The starting design is a 78-residue minibinder that lays one strand alongside a strand of its target, a DUF211 domain-containing protein from Nitrososphaerota.

Target sequence: MPCSSGRRFSAARLPGFRFNAFNLVHLTLPRSVKGGVSKHPPSLARLVLDILKPHVPDLIDFCRALSAVDGVRRVSAVVVEVDVETDTVKITIEGRDIDFEKVREKVKEMGAAVHSVDEVVFEQ

Starting binder sequence: SEELYKEMKKEILEELKEALPEYSDYVSFNLYEEEYLKIRIKFIQRPEDPEKNEEIIVIIMKKIEEIIDEVYEKYKNQ

Computed backbone of the complex, before any changes:
């Protein structure tokens, strides 16, 4: 069974300013250090993934492996659907200066697939 | 300064608003105009080929990162 039908997304002919999500909570980046912008560009701080995962490794081991990726400080997961051979999992990864490619590589190493990226947050 | 940071962020958002609609056949975007950059991405339809789906994700993430880095370099050198 695929990761839901995906029908709730709009075909945007306009720019992506369709505001159907009211998640207004934002992490404030405090520490612009010097006169001007920070010494580093905004970097990936939060990543929400829709993942299709084989039953093995189990969810705890899967999340533990993701938490070992550089920059990752927190991994939380919600099982959305359980099928005969796979689980659909929504995983939230938080940290500082997360490397998306390394996260993606780890997911593939464990036999899983990233079906979508639902949210990204970049911050100093 | 905080003023330069706000200008940089605004320019990043403007560039994203211009660039991301190129991918609108596959995804829709919501951009949050706050002190940080938040993008919500929703796939409209998934290709039946998982490798194609992953390719689109990689392209979009790279484009976002490129825009952020390009604008940052502009402001860093001001």
């Amino acid at each position: 069974m695929p990761c839901s039908s995906g029908r709730r997304f709009s075909a945007a002919r306009l720019p992506g300013f369709r505001f159907n999500a009211f998640n207004l909570v934002h992490l404030t980046l405090p520490r612009s250090v010097k006169g001007g912008v920070s010494k580093h560009p905004p970097s990936l701080a939060r990543l929400v993934l829709d993942i299709l995962k084989p039953h093995v490794p189990d969810l705890i081991d899967f999340c533990r492996a993701l938490s070992a990726v550089d920059g990752v400080r927190r991994v939380s997961a919600v099982v959305v659907e359980v099928d005969v051979e796979t689980d659909t999992v929504k995983i939230t990864i938080e940290g500082r200066d997360i490397d998306f490619e390394k996260v993606r590589e780890k997911v593939k190493e464990m036999g899983a697939a990233v079906h979508s990226v639902d949210e990204v947050v970049f911050e100093q | 300064s905080e003023e330069l940071y706000k200008e940089m962020k605004k320019e990043i958002l403007e560039e994203l608003k211009e660039a991301l609609p190129e991918y609108s056949d596959y995804v829709s975007f919501n951009l949050y105009e706050e002190e940080y950059l938040k993008i919500r991405i929703k796939f409209i339809q998934r290709p039946e080929d998982p490798e194609k789906n992953e390719e689109i994700i990689v392209i979009i993430m790279k484009k976002i990162e490129e825009i952020i880095d390009e604008v940052y370099e502009k402001y860093k050198n001001q």

Every structure and every effect on binding described here is computed, not measured. The binder's second strand pairs through I39 and I41 with the backbone of target V120 and D118. Its second helix sets I57, M61, I64 and I68 against a hydrophobic surface that includes target F100, V120 and F122. Binder Y72 and the first helix meet the target loop from G36 to P42. Each trial mutates the best design so far and is compared with it.

What does Y5H+Y36S+K42W+Y72V do to the starting design? It gives a predicted loss and is dropped. Y72 lies along the target loop and hydrogen bonds to the backbone of target S38, K39 and H40, whereas the short valine reaches only target P41. H5 gives up tyrosine's contact with target Q124, S36 loses the bond to target H26, and position 42 stays out of contact. The binder moves and its first helix leaves target G36 and V37. The weakened hold on the loop is a plausible cause, though no mutation is isolated.

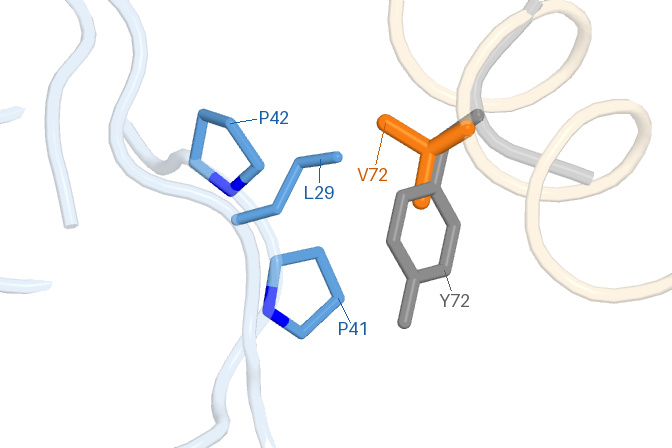
Y72V near target L29, P41 and P42, with the old side chain in gray, the new one in orange and target residues in blue. The close-ups each come from a single predicted structure, whose polar contacts are dashed; the text counts only contacts that most of the models share.

How does F29K, on the binder's first strand, fare? Predicted binding is about the same, so F29 stays. Neither side chain has lasting contact with the target. The binder does settle differently, with I39 pairing with target F122 and I41 with target V120, but this new strand alignment brings no evident advantage here.

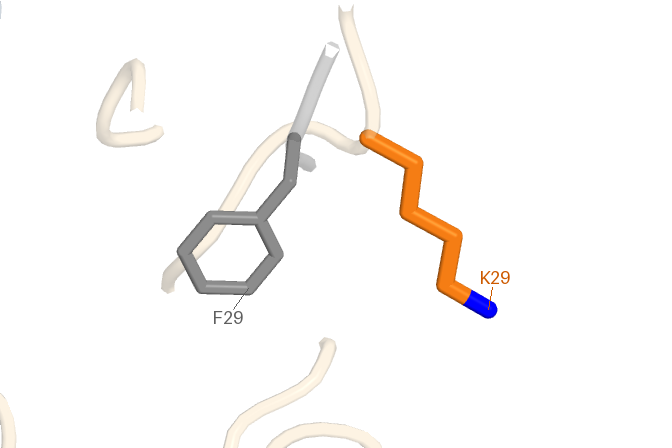
F29K, with no target residue near enough to be drawn.

What follows from L4E+N30A+Y72N? This variant underperforms in silico and is set aside. Asparagine at 72 keeps only target P41, losing tyrosine's hydrogen bonds to the loop backbone. In the first helix, E4 loses leucine's contact with target G36, and M8 leaves target V37 as the binder shifts. Position 30 is off the interface throughout. Again, a smaller residue at 72 accompanies a looser grip on the loop.

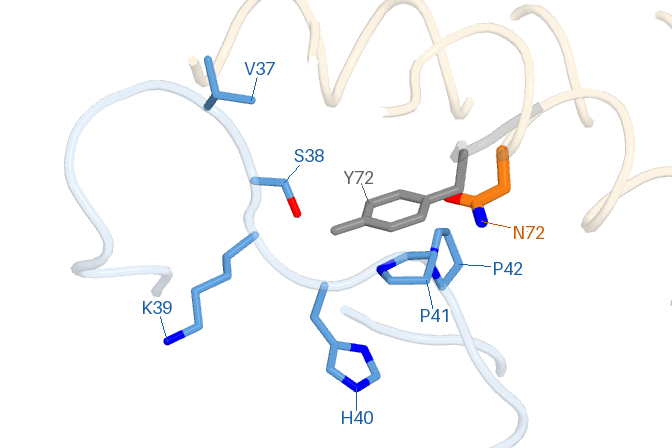
Y72N beside the target loop from V37 to P42.

What happens with Y5N alone? The result is a large predicted gain, and this becomes the best design so far. Tyrosine at this first-helix position rests against target Q124. Asparagine instead contacts target V37 and hydrogen bonds to the backbone of target S38, and the binder repositions. A short amide suits exposed loop backbone, so it probably fastens the helix to the loop in a way the bulky ring does not.

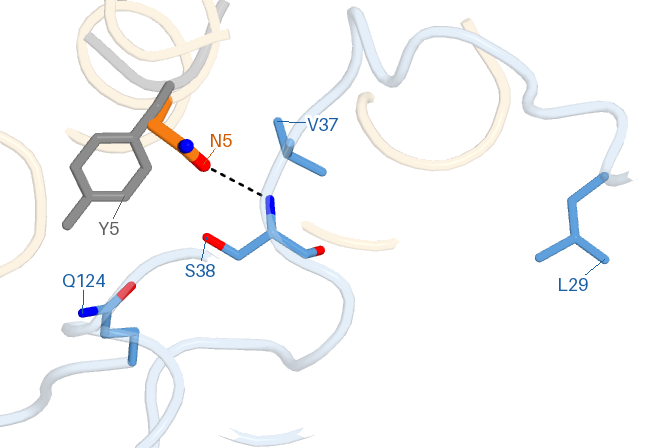
Y5N with target L29, V37, S38 and Q124.

With N5 in place, what does K38A+V58S+Y75W do? Predicted binding holds level, and the mutations are not kept. On the pairing strand, alanine gives up lysine's contact with target E123. In the second helix, S58 exchanges valine's contact with target R104 for a hydrogen bond to target E101, while W75 covers target V37 as tyrosine does. The binder shifts, and these exchanges may cancel or may each matter little.

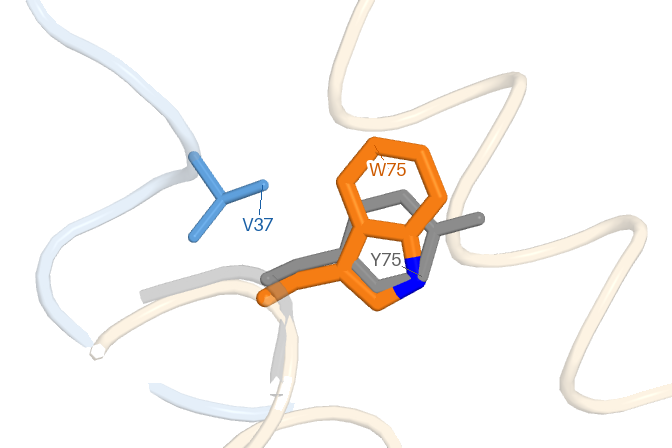
Y75W next to target V37.

How does L4A+L37G+D69Q compare? It is a better predicted binder, and all three mutations are carried forward. Alanine at 4 touches target V37 as well as G36, perhaps because a small side chain lets the helix nestle against the loop. G37, on the binder's second strand, loses leucine's contact with target Q124, and binder K9 now hydrogen bonds to that residue. Position 69 only grazes target P41 in either form. The credit cannot be divided among the three.

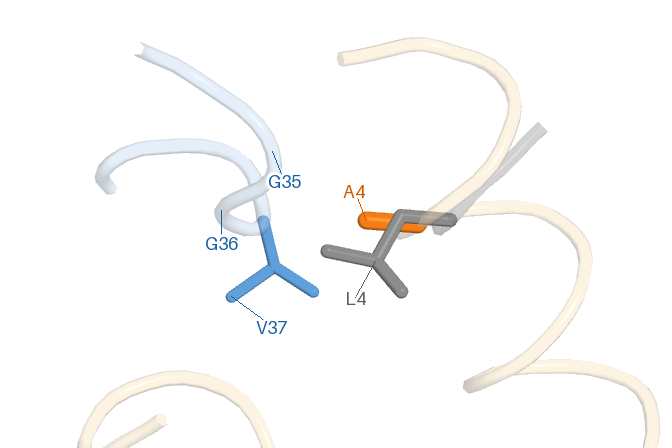
L4A against target G35, G36 and V37.

What is the effect of N53M+M61F+Y75F? Predicted binding is much weaker, and the variant is discarded. F61 retains methionine's contacts with target F100 and V120 and adds target L47. M53, in a binder loop, gains target S116, and F75 stays on target V37. Along the strand, however, binder I41 trades target V120 for F122, and K42 leaves target E119. A rigid ring at 61 may disturb a fit that flexible methionine accommodates, but the contacts do not establish this.

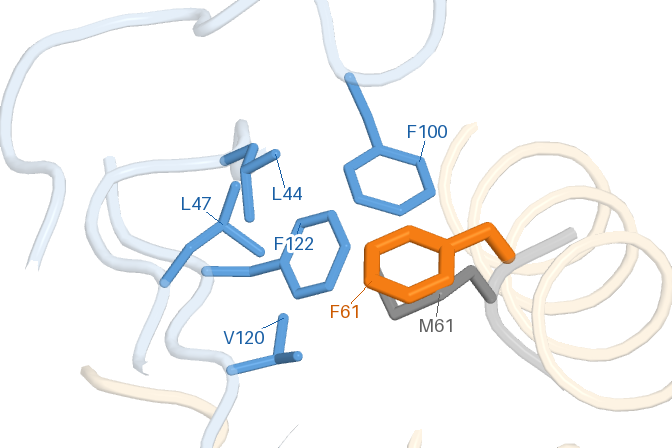
M61F among target L44, L47, F100, V120 and F122.

Does Y36K alter the prediction? There is no appreciable change, and Y36 remains. This loop tyrosine bonds to target H26 in the starting design, but in the best design so far it has no persistent target contact, and lysine makes none either.

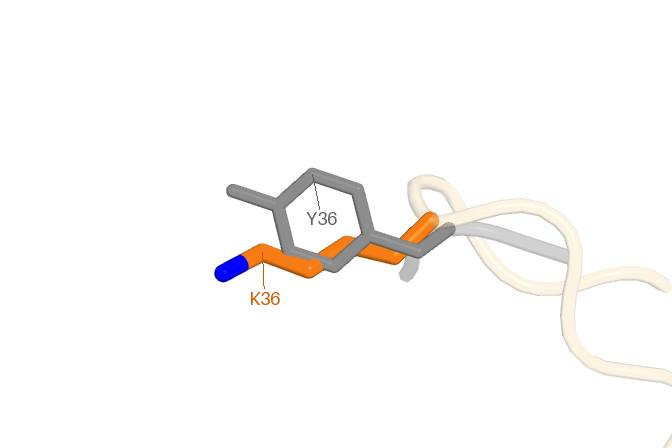
Y36K, with no target residue within drawing range.

What comes of R40Y+K42N+Y72N? It brings a large predicted loss and is rejected. R40, on the pairing strand, forms a salt bridge with target E119. Tyrosine removes that bridge, along with the proximity of like charges at target R46, and keeps only target V121. N42 hardly reaches the E119 that lysine touches. N72 again retains just target P41, while binder S1 and A4 come off the loop. Both strand and loop lose contacts, so either could be responsible.

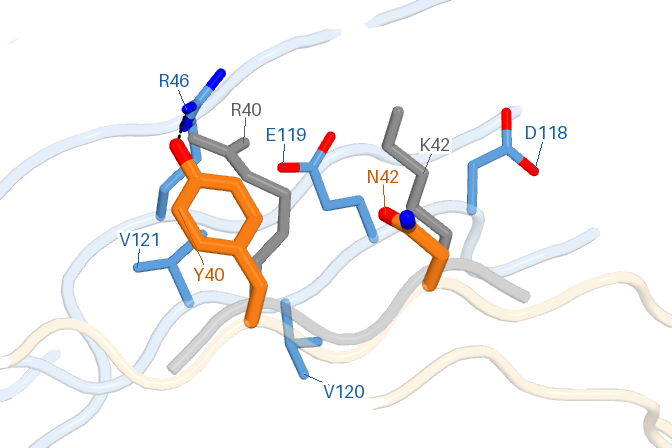
R40Y and K42N opposite target R46 and the strand from D118 to V121.

How does N5L+R40L+I41V+K76L perform? It underperforms by a wide margin in silico, and none of it is kept. Leucine at 5 still touches target V37 but cannot make asparagine's hydrogen bonds, which now involve target S38 and Q124. L40 lies against target E119 with no charge to pair with it. V41 preserves the backbone pairing with target V120, and position 76 remains marginal. The lost polar interactions at 5 and 40 are the likeliest explanation.

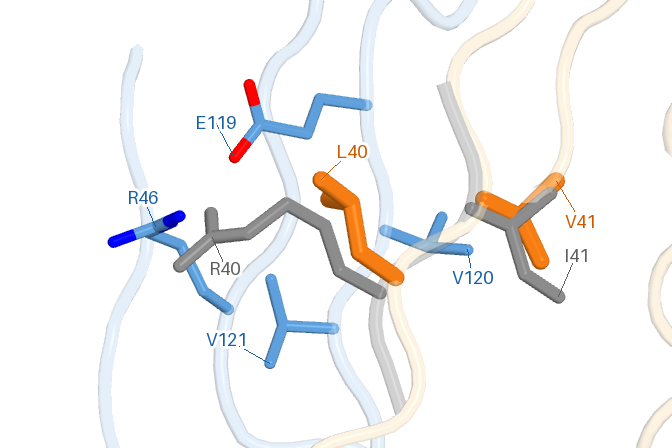
R40L and I41V with target R46, E119, V120 and V121.

What does Y72W do by itself? Predicted binding is essentially unchanged, so tyrosine stays. Tryptophan covers target V37, H40 and P41 and keeps the hydrogen bond to the backbone of target S38. It rests against target K39 where tyrosine bonds to that residue's backbone. Either large aromatic with a hydrogen-bond donor appears able to serve this loop.

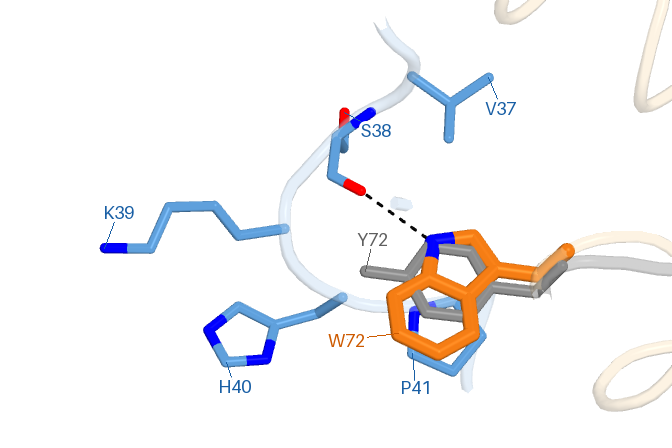
Y72W along the target loop from V37 to P41.

What about S1A+K38E+Y72R+K76I? This is a far poorer predicted binder and goes no further. Arginine at 72 is long, yet it holds only target P41, suggesting that length cannot replace a broad ring. A1 loses serine's contacts with target G35 and G36, and binder A4 and N5 slip off target V37. E38 puts a negative charge beside target E123, where it may be repelled. I76 loses lysine's faint contact with target V37. Several of these changes could contribute.

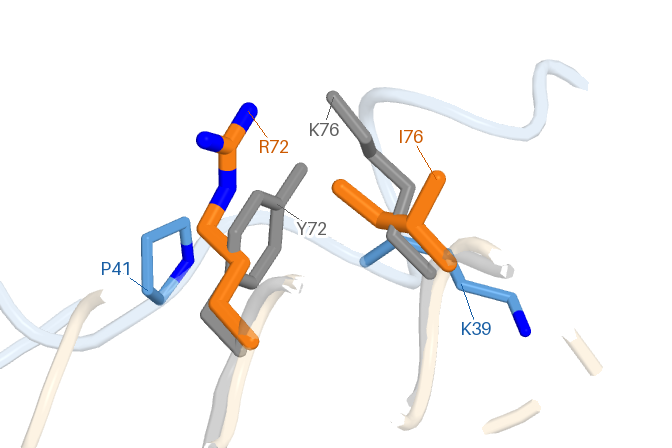
Y72R and K76I near target K39 and P41.

Where does E54Q leave the design? It performs about equally in silico and is not adopted. E54, early in the second helix, forms a salt bridge with target R104, whereas glutamine only brushes target A113 and V114. The bridge seems to add little, as is common for ion pairs exposed to water.

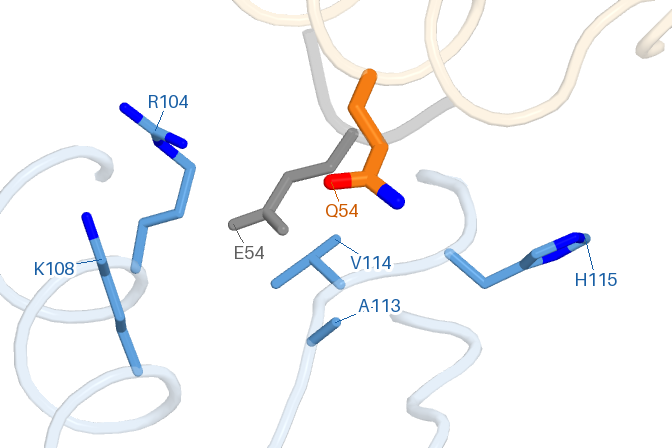
E54Q with target R104, K108, A113, V114 and H115.

What results from E34D+Y36K+V58S+Y72W? Predicted binding is stronger, and all four mutations enter the best design so far. S58 hydrogen bonds to target E101 while retaining the contact with target R104, and binder K62 also reaches E101. W72 spans the loop as in its earlier trial, positions 34 and 36 stay off the interface, and binder K9 releases target Q124. The added contacts at E101 may help. Still, Y36K and Y72W were each neutral alone, and V58S was part of a neutral trial, so no single mutation can claim the gain.

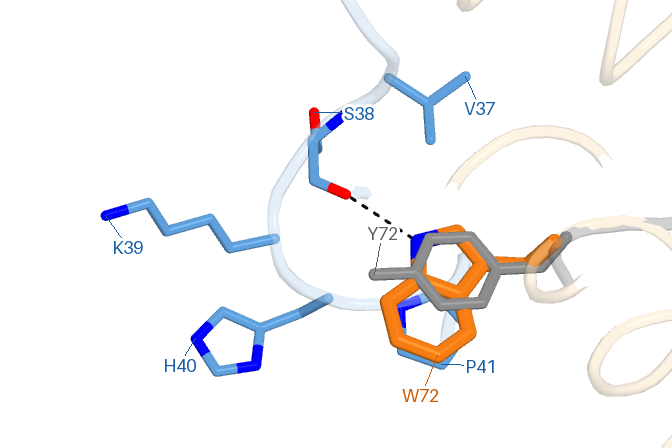
Y72W with target V37, S38, K39, H40 and P41.

On this background, how does K38A fare alone? It makes no real difference to predicted binding, and K38 is retained. Lysine lies over target V121 and forms a salt bridge with target E123, while alanine scarcely reaches either. This bridge also looks dispensable, although removing a charge is a different test from reversing it.

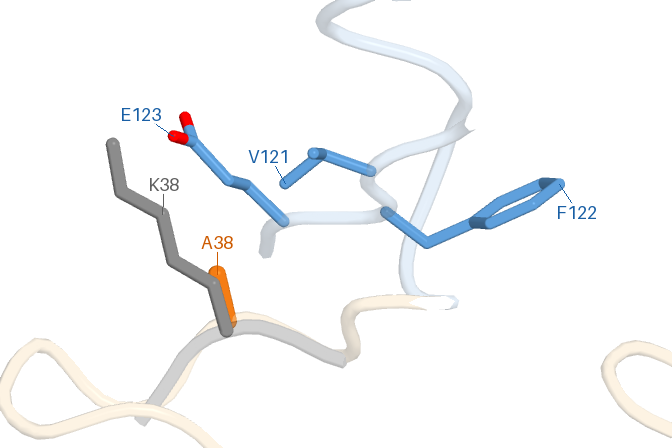
K38A facing target V121, F122 and E123.

What does E3K+I39L+E54R+E65N produce? The outcome is a tie in silico, and the mutations are left behind. L39 keeps isoleucine's contact with target P42 and its backbone pairing with target F122. R54 moves from target R104 and A113 to lie against target V114 and H115, losing a hydrogen bond to the V114 backbone. N65 largely withdraws from target F122, and position 3 contacts nothing on the target. With the strand pairing preserved, these peripheral changes seem tolerable together.

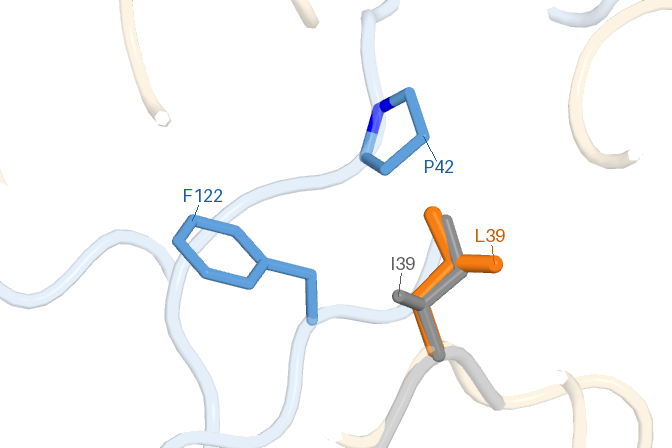
I39L between target P42 and F122.

The best design overall carries L4A+Y5N+E34D+Y36K+L37G+V58S+D69Q+Y72W. It is a far better predicted binder than the start, and its interface is modelled with confidence.

Final binder sequence: SEEANKEMKKEILEELKEALPEYSDYVSFNLYEDEKGKIRIKFIQRPEDPEKNEEIISIIMKKIEEIIQEVWEKYKNQ

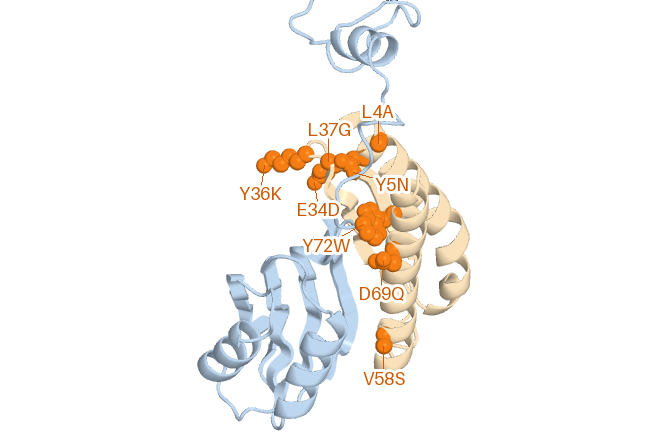
The whole final complex, with the target in pale blue, the binder in pale orange and side chains that differ from the start as orange spheres.

For this target, the predictions favor a binder that grips both the loop from G35 to P42 and the strand from D118 to F122. At the loop, the clearest preference is asparagine at binder position 5, bonding to target S38. Alanine fits at 4, and 72 suits tyrosine or tryptophan. Every variant with valine, asparagine or arginine at 72 was a poorer predicted binder, though each carried other mutations.

Along the strand, the favored arrangement pairs binder 39, 41 and 43 with target F122, V120 and D118, two residues along from the starting alignment. Hydrophobic side chains belong at these binder positions, with R40 facing target E119. On the second helix, I57, M61, I64 and I68 cover the hydrophobic surface, and serine at 58 can bond to target E101.

The salt bridges from binder 38 and 54 appear optional. The changes to avoid, on the evidence of combined mutations, are losing the ring at 72, the amide at 5 or the positive charge at 40, and possibly adding a ring at 61 or an acid at 38.